A glutamate near the end of a helix stands out in this site on an archaeal DUF3795 domain-containing protein, ringed by framework and loop residues of the starting nanobody. Every structure and effect described here is computed, and none has been confirmed by experiment.

Target: MAEAIAYCGLDCSKCDAFIATQTEDLERMEQIAERWTRELGAQFTAQDTVCGGCLSSRISGWCQRICLIRPCAEKRGVETCAHCSDYQCEKLERFLSDEPKAREYLEATKKSLLDTN

Starting nanobody: QVQLQESGGGLVQAGGSLRLSCAASGYTDTIYAVGWYRQAPGKEREFVAAINIYGGTNYADSVKGRFTISRDNAKNTVYLQMNSLKPEDTAVYYCAATTPYSPDRKYWGQGTQVTVSS

A model of the two together, with the target as the first chain:
Amino acid sequence: MAEAIAYCGLDCSKCDAFIATQTEDLERMEQIAERWTRELGAQFTAQDTVCGGCLSSRISGWCQRICLIRPCAEKRGVETCAHCSDYQCEKLERFLSDEPKAREYLEATKKSLLDTN
Amino acid sequence: QVQLQESGGGLVQAGGSLRLSCAASGYTDTIYAVGWYRQAPGKEREFVAAINIYGGTNYADSVKGRFTISRDNAKNTVYLQMNSLKPEDTAVYYCAATTPYSPDRKYWGQGTQVTVSS
Repeated sequence: MAEAIAYCGLDCSKCDAFIATQTEDLERMEQIAERWTRELGAQFTAQDTVCGGCLSSRISGWCQRICLIRPCAEKRGVETCAHCSDYQCEKLERFLSDEPKAREYLEATKKSLLDTN
Repeated sequence: QVQLQESGGGLVQAGGSLRLSCAASGYTDTIYAVGWYRQAPGKEREFVAAINIYGGTNYADSVKGRFTISRDNAKNTVYLQMNSLKPEDTAVYYCAATTPYSPDRKYWGQGTQVTVSS
């Protein structure tokens, strides 16, 4: 559960779509899809909310269609954003400005990488 | 960070119109969608309308045909044109922004009061 950390340092185990997928909660998936459809001005189905985590092969429609960080990290082939040569890039910093636990995770990861080199 | 400020609320007679504004500042180029929500005394906050960066919109059934959401990218402002107002539209109206970084996080404005008298 605490092992489901995204490329950006976000804890997927606290994400609504991930939780609904892990618990096989079909009603919750419908509720998430309705909220996403309503609030994002686009159509989402319950199947679009299925997510095995940011690093998995099955990611939600939000991760596929809206997230700006995951496509970058995946294309660059990094293990996390802390492993990227452009660490603390503009898009990551904008996200981390409101996500102190994700920042803490990535900073600890970066420090560990620097200490082994 | 994104900061939002609503304006344009007030007292209006039933059948009247108001235009709400949601002005954004800070990292406004990261906004994916802006929504309007409202909360009447003793009730939960409810969705009213949303618009995304591609122009896609959605409306609550209770406001369809009466309210129109739009945006002015040059002013970083989203508008809610409210026509044919009814007393049941009385509420504090909030705008909220969704960014492409987290589906579960919104940036909220402070709210603006709309009161529709009968």

Numbering is sequential along each chain, not by an antibody scheme. Changed residues belong to the binder and the residues they contact to the target. Each variant is built on, and compared with, the best design so far, the incumbent.

## Variant 1

Tyrosine 32 to aspartate in CDR1 accompanies proline 100 to leucine and serine 102 to tyrosine in CDR3. Tyr32 rests on Leu40 and Ile66, Pro100 on Ile66 and Leu68, and Ser102 grazes Trp62 and Glu99. Once these are introduced, predicted binding weakens. Leu100 gains a backbone hydrogen bond with Leu68 and Tyr102 meets Leu10, but Asp32 loses the ring's packing, plausibly a poor exchange on a nonpolar surface.

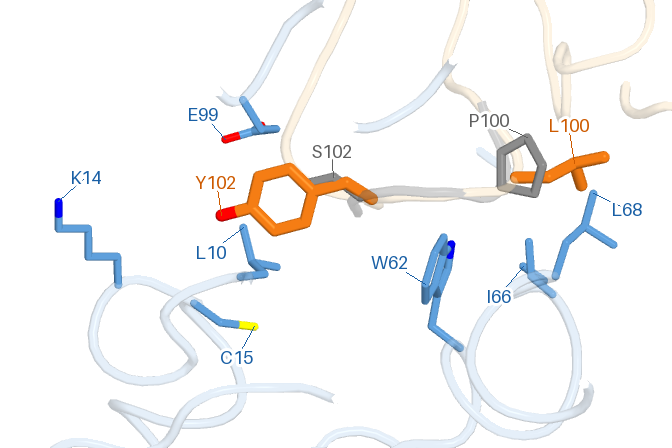
Proline 100 to leucine and serine 102 to tyrosine near Leu10, Ile66 and Leu68, with old side chains gray, new ones orange and target residues blue. Dashes in these pictures mark polar contacts in a single prediction; only those that persist from model to model count as bonds in the text.

## Variant 2

Tyrosine 107 to tryptophan replaces a CDR3 ring that lies against Asp98 and hydrogen-bonds to it. This leaves modelled binding about as it is, and the incumbent stays. Trp107 keeps the packing without the bond, suggesting that the hydroxyl is dispensable.

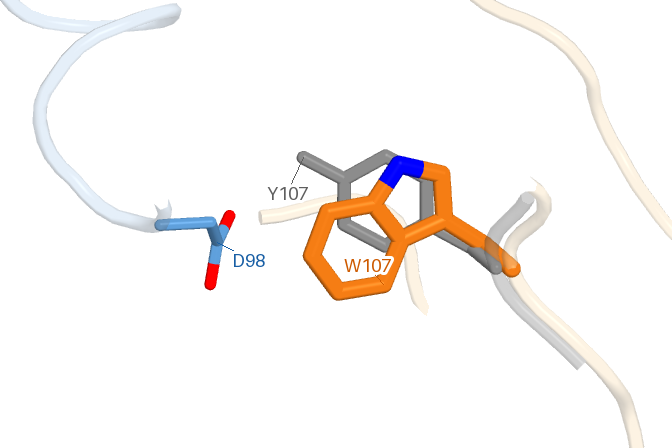
Tyrosine 107 to tryptophan beside Asp98.

## Variant 3

Aspartate 29 to glutamate alters CDR1's salt bridge with Arg94, while tyrosine 32 to isoleucine and proline 100 to phenylalanine alter the packing around Ile66. On this prediction, binding would be weaker. Glu29 keeps the bridge but approaches Glu90, a possible repulsion. Both new hydrophobic residues still pack, although contacts elsewhere with Arg38, Glu39 and Lys91 lapse.

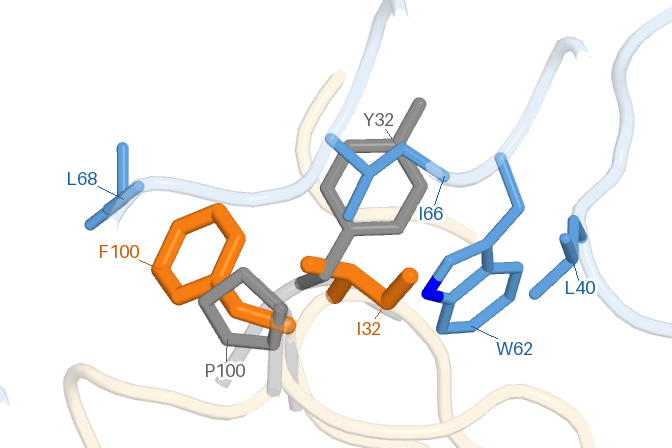
Tyrosine 32 to isoleucine and proline 100 to phenylalanine among Leu40, Ile66 and Leu68.

## Variant 4

Tyrosine 32 to phenylalanine, arginine 105 to phenylalanine and tyrosine 107 to threonine affect the ring on Leu40 and Ile66, a CDR3 residue skimming Asp98 and Glu99, and the ring on Asp98. With these included, the binder is expected to underperform the incumbent. Phe32 preserves its packing and Phe105 reaches Asp98, but Thr107 makes no lasting contact, perhaps because it is too short.

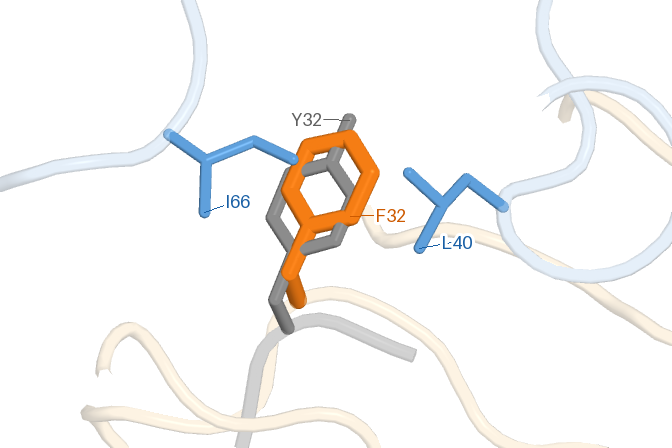
Tyrosine 32 to phenylalanine against Leu40 and Ile66.

## Variant 5

Proline 100 to arginine acts alone on the contact with Ile66 and Leu68. The nanobody becomes a tighter binder in the prediction, and this variant becomes the incumbent. Arg100 retains the packing, hydrogen-bonds to the backbone of Ile66 and pairs backbone to backbone with Leu68; the binder's Tyr101 also bonds to the backbone of Lys91. Replacing proline frees a backbone amide, but Leu100 made the same Leu68 bond, so arginine's long, polar-tipped side chain probably contributes too.

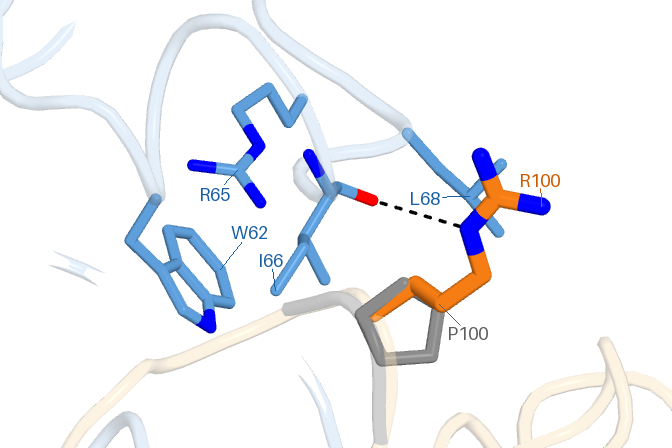
Proline 100 to arginine near Trp62, Arg65, Ile66 and Leu68.

## Variant 6

Threonine 30 to asparagine changes a CDR1 residue that now only brushes Arg94. The computed effect is to weaken binding. Asn30 is equally peripheral, so its contacts offer no explanation, though the binder's Tyr101 loses its hold on Lys91 and Arg94.

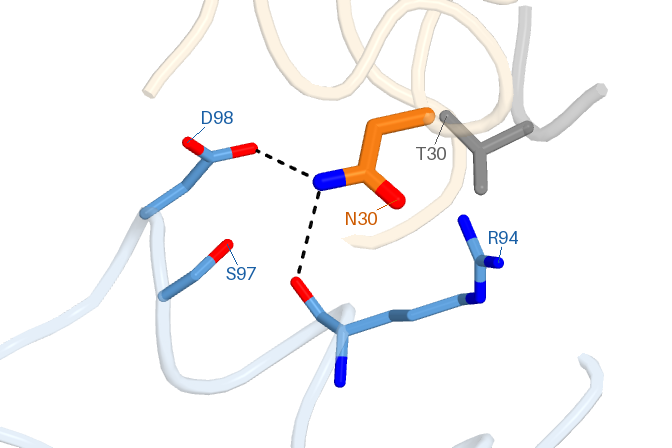
Threonine 30 to asparagine near Arg94, Ser97 and Asp98.

## Variant 7

Aspartate 29 to serine, threonine 99 to serine and lysine 106 to tyrosine come together. Asp29 pairs with Arg94; in CDR3, Thr99 grazes Trp62 and Ile66, and Lys106 pairs with Glu39 close to the like-charged Arg35. These changes would weaken predicted binding. Tyr106 hydrogen-bonds to Arg35 and Glu39, and Ser99 remains marginal. The cost may lie around Arg94, which Ser29 scarcely reaches and the binder's Tyr101 releases.

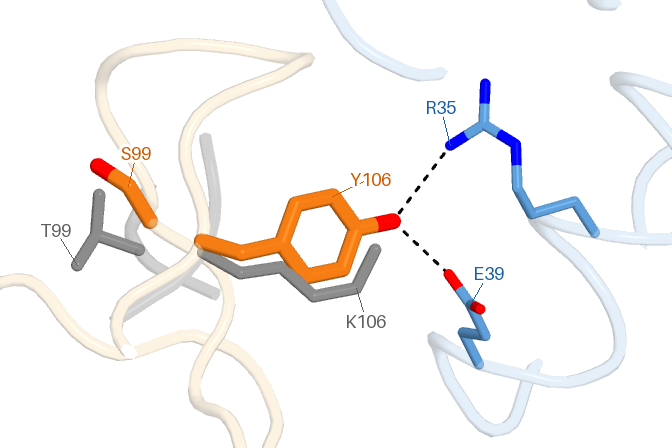
Lysine 106 to tyrosine and threonine 99 to serine, shown with Arg35 and Glu39.

## Variant 8

Tyrosine 32 to threonine joins glycine 56 to arginine in CDR2 and aspartate 104 to tryptophan in CDR3. Tyr32 covers Leu40 and Ile66, Gly56 skims Gly41, and Asp104 binds Arg35 and the backbone of Asp16. So changed, the binder is predicted to fall far below the incumbent. Arg56 packs on Gly41 and Trp104 on Leu10 and Cys15, apparently too little to replace Asp104's polar bonds and the packing that Thr32 cannot supply.

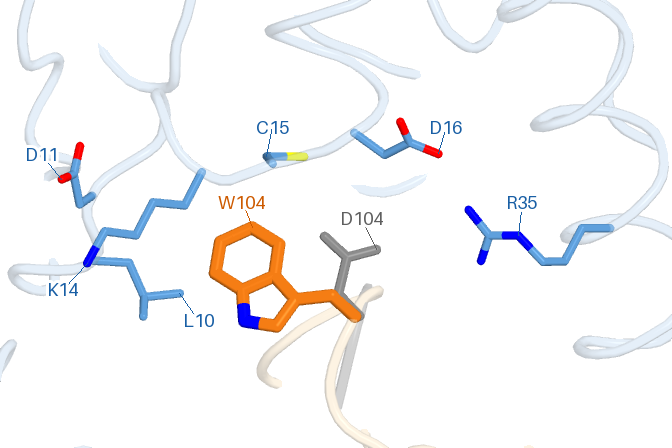
Aspartate 104 to tryptophan near Leu10, Cys15, Asp16 and Arg35.

## Variant 9

Threonine 98 to valine removes a hydroxyl from a CDR3 residue resting on Leu40. The binder becomes neither tighter nor weaker in the model, and the change is not retained. Val98 makes only slight contact with Leu40, so the added hydrophobicity seems to go unused.

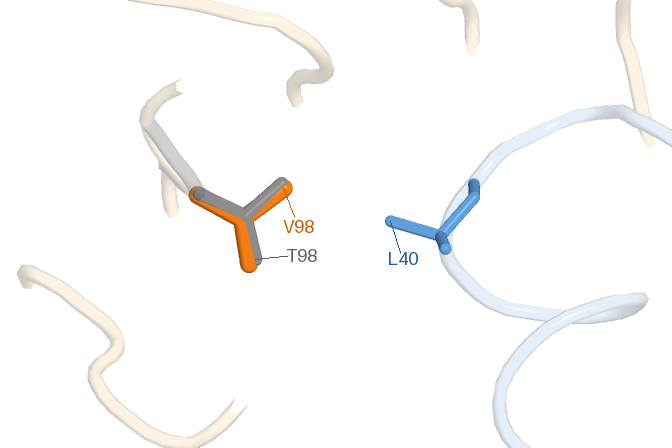
Threonine 98 to valine beside Leu40.

## Variant 10

Tyrosine 101 to leucine, proline 103 to isoleucine and lysine 106 to aspartate all fall in CDR3. Tyr101 lies against Leu68, Ile69, Arg94 and Phe95, Pro103 against Trp62, and Lys106 pairs with Glu39. Together they leave predicted binding about level, and the incumbent stands. Leu101 keeps the packing, and Ile103 extends to Cys15 and Trp36, possibly offsetting Asp106's like charge beside Glu39.

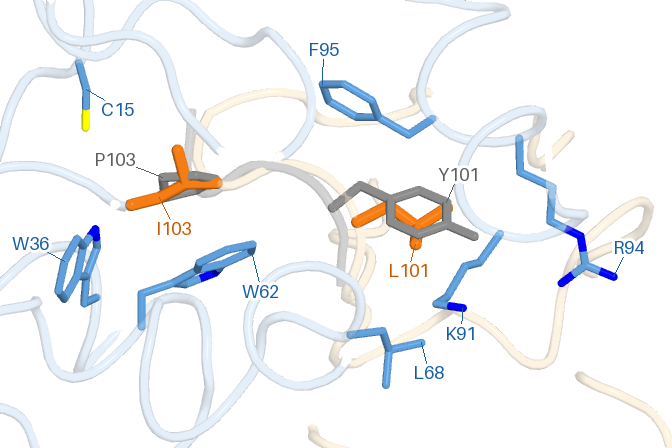
Tyrosine 101 to leucine and proline 103 to isoleucine near Trp36, Trp62, Leu68 and Phe95.

## Variant 11

Tyrosine 32 to lysine, alanine 50 to glycine in CDR2 and proline 103 to arginine replace residues packed against Leu40 and Ile66, Glu39, and Trp62, respectively. On this prediction, binding would be much weaker. The complex is too uncertain for contacts to be assigned, but placing positive charges on nonpolar surfaces is a plausible cause.

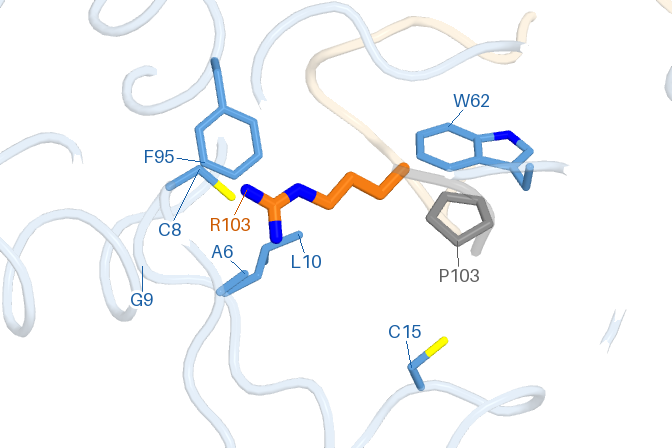
Proline 103 to arginine, laid onto the earlier design's pose, near Leu10, Cys15, Trp62 and Phe95.

## Variant 12

The changes are tyrosine 27 to leucine, aspartate 29 to threonine, asparagine 52 to glutamine and tyrosine 101 to tryptophan. Tyr27 and Asp29 engage Arg94 from CDR1, Asn52 bonds from CDR2 to the backbone of Leu40 and Gly41, and Tyr101 bonds to that of Lys91. The variant is expected to trail the incumbent by a wide margin. Leu27 and Thr29 still reach Arg94, but Gln52 and Trp101 pack without their predecessors' bonds. Backbone bonds to Thr37 and Leu68 also vanish, suggesting a broadly disturbed fit.

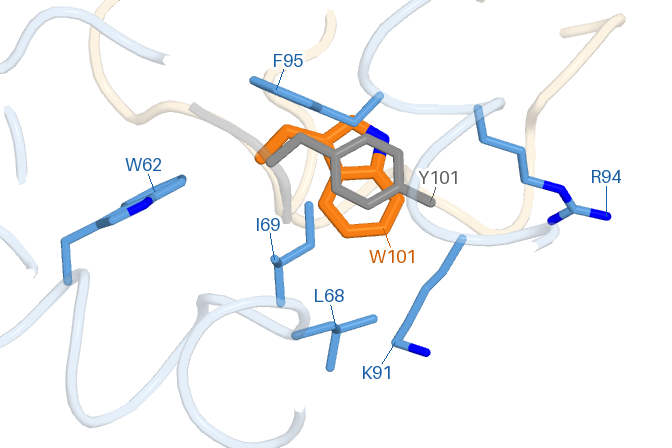
Tyrosine 101 to tryptophan among Leu68, Ile69, Lys91 and Phe95.

## Variant 13

Asparagine 52 to isoleucine and tyrosine 101 to leucine replace the same backbone-binding residues, alongside serine 102 to phenylalanine and arginine 105 to lysine. Ser102 grazes Leu10 and Trp62, while Arg105 now binds Glu99 and the backbone of Asp98. Once these are introduced, modelled binding weakens. Ile52 and Leu101 only pack, Phe102 meets Phe95 and Glu99, and Lys105 largely disengages. Since Leu101 appeared without net loss in variant 10, the polar bonds lost at 52 and 105 are likelier causes.

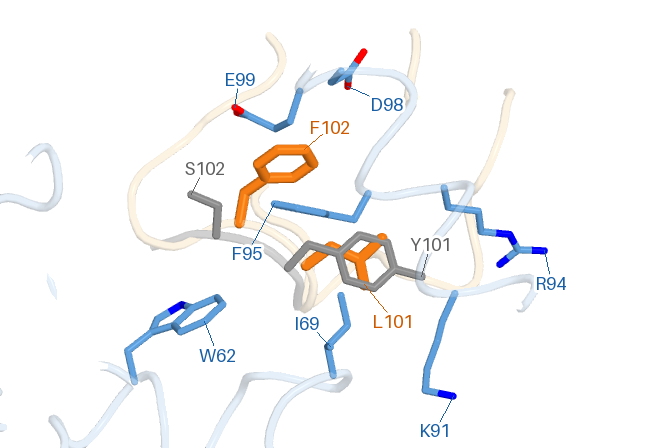
Tyrosine 101 to leucine and serine 102 to phenylalanine near Ile69, Phe95 and Glu99.

## Variant 14

Serine 102 to asparagine, aspartate 104 to glutamate, lysine 106 to tyrosine and tyrosine 107 to tryptophan remodel CDR3. Ser102 has little contact, Asp104 binds Asp16 and Arg35, Lys106 binds Glu39, and Tyr107 binds Asp98. Their joint effect is to strengthen predicted binding, and all are carried forward. Asn102 packs on Leu10 and bonds to Glu99. Glu104 gives up the salt bridge but keeps the Asp16 bond and meets Cys15, and Trp107 lies on Asp98. Tyr106 bonds to both Arg35 and Glu39, plausibly relieving a repulsion, though it also appeared in the weaker variant 7.

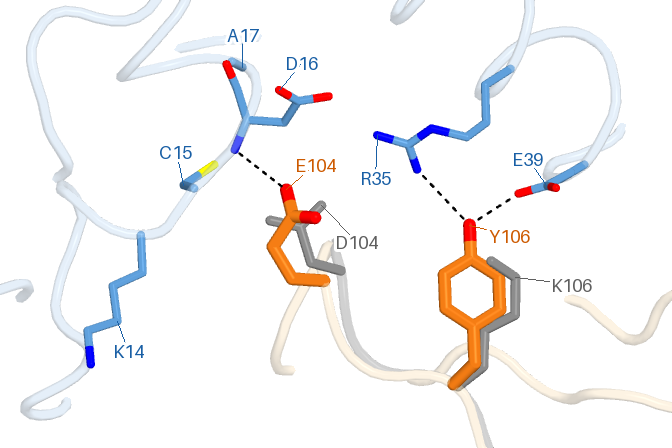
Aspartate 104 to glutamate and lysine 106 to tyrosine near Cys15, Asp16, Arg35 and Glu39.

## Variant 15

Arginine 100 to tyrosine, proline 103 to leucine and glutamate 104 to lysine alter contacts with Ile66 and Leu68, Trp62, and Cys15 and Asp16, respectively. These would make computed binding far weaker. Tyr100 packs but loses arginine's hydrogen bonds, Leu103 adds Trp36, and Lys104 bonds to the backbone of Lys14 instead of Asp16. The lost bonds and the charge reversal near Arg35 may both contribute.

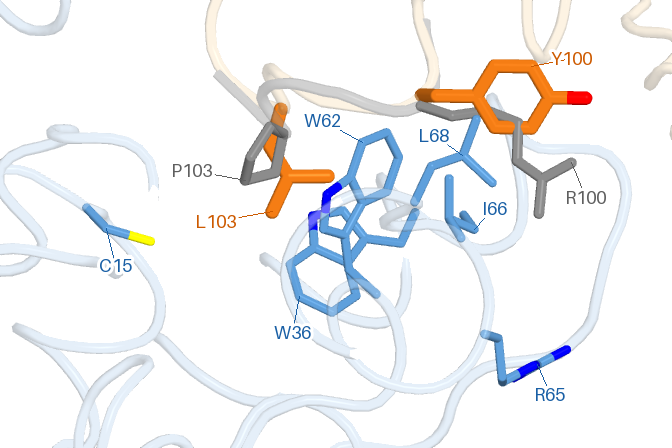
Arginine 100 to tyrosine and proline 103 to leucine near Trp36, Trp62, Ile66 and Leu68.

## Variant 16

Tyrosine 32 to isoleucine, now alone, replaces the ring spanning Leu40 and Ile66. With it included, the binder is predicted to underperform the incumbent. Ile32 holds Ile66 but loses Leu40, suggesting that hydrophobicity alone is insufficient and the ring's reach matters.

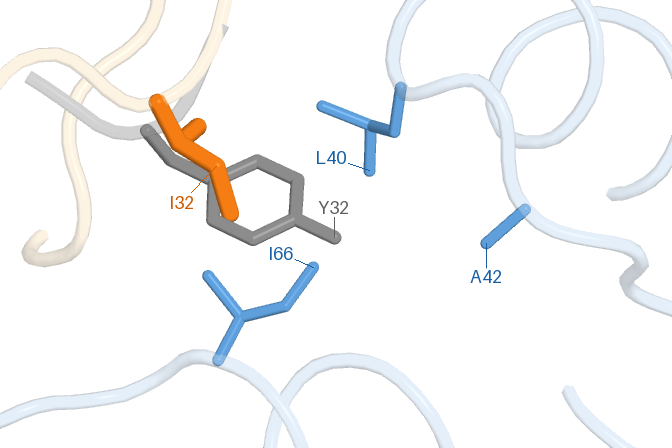
Tyrosine 32 to isoleucine near Leu40, Ala42 and Ile66.

## Variant 17

Aspartate 29 to serine, alanine 33 to serine and threonine 99 to serine replace the salt bridge to Arg94, a CDR1 contact with Leu40 and a faint contact with Trp62 and Ile66. Predicted binding tightens, and this variant becomes the incumbent. Ser29 hydrogen-bonds to Arg94, Ser33 bonds to the backbone of Glu39, and Ser99 stays marginal, while backbone bonds to Leu68 and Lys91 lapse. Ser29 and Ser99 also featured in the weaker variant 7, so Ser33 or the remodelled CDR3 may make the difference.

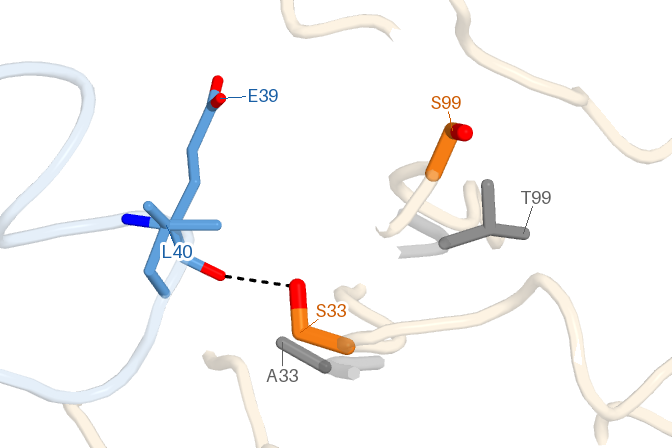
Alanine 33 to serine and threonine 99 to serine, shown with Glu39 and Leu40.

## What the target favors

The best design combines the changes of variants 5, 14 and 17. Its modelled interface is confident, and it is predicted to bind far better than the start.

Final nanobody: QVQLQESGGGLVQAGGSLRLSCAASGYTSTIYSVGWYRQAPGKEREFVAAINIYGGTNYADSVKGRFTISRDNAKNTVYLQMNSLKPEDTAVYYCAATSRYNPERYWWGQGTQVTVSS

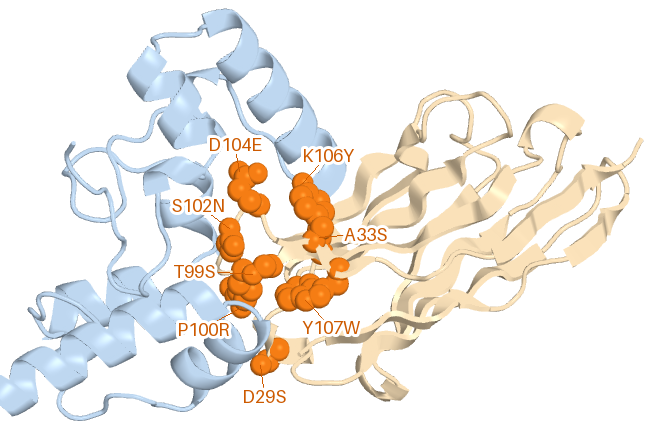
The final complex, with the target pale blue, the binder pale orange and side chains that differ from the start as orange spheres.

The predictions favor a binder that surrounds the target's Glu39 with hydrogen-bonding groups, here Ser33, Tyr37 and Tyr106, and keeps Asn52 and Asn58 on the neighboring target backbone. The nonpolar surface from Leu40 and Ile66 to Leu68 and Phe95 suits tyrosine at binder position 32, a hydrophobic side chain at 101, and arginine at 100, the only gain traced to a single change. Less certainly, the target's Asp98 and Glu99 favor asparagine at 102, arginine at 105 and a ring at 107, while its Asp16 backbone suits an acidic residue at 104. Its Arg94 accepts either aspartate or serine at 29, depending on context.

The predictions argue against replacing the binder's Tyr32 or putting asparagine at 30. From combined changes only, they also discourage replacing Asn52, placing positive charge at 103 or 104, and trading bonds to the target's backbone for bulk alone.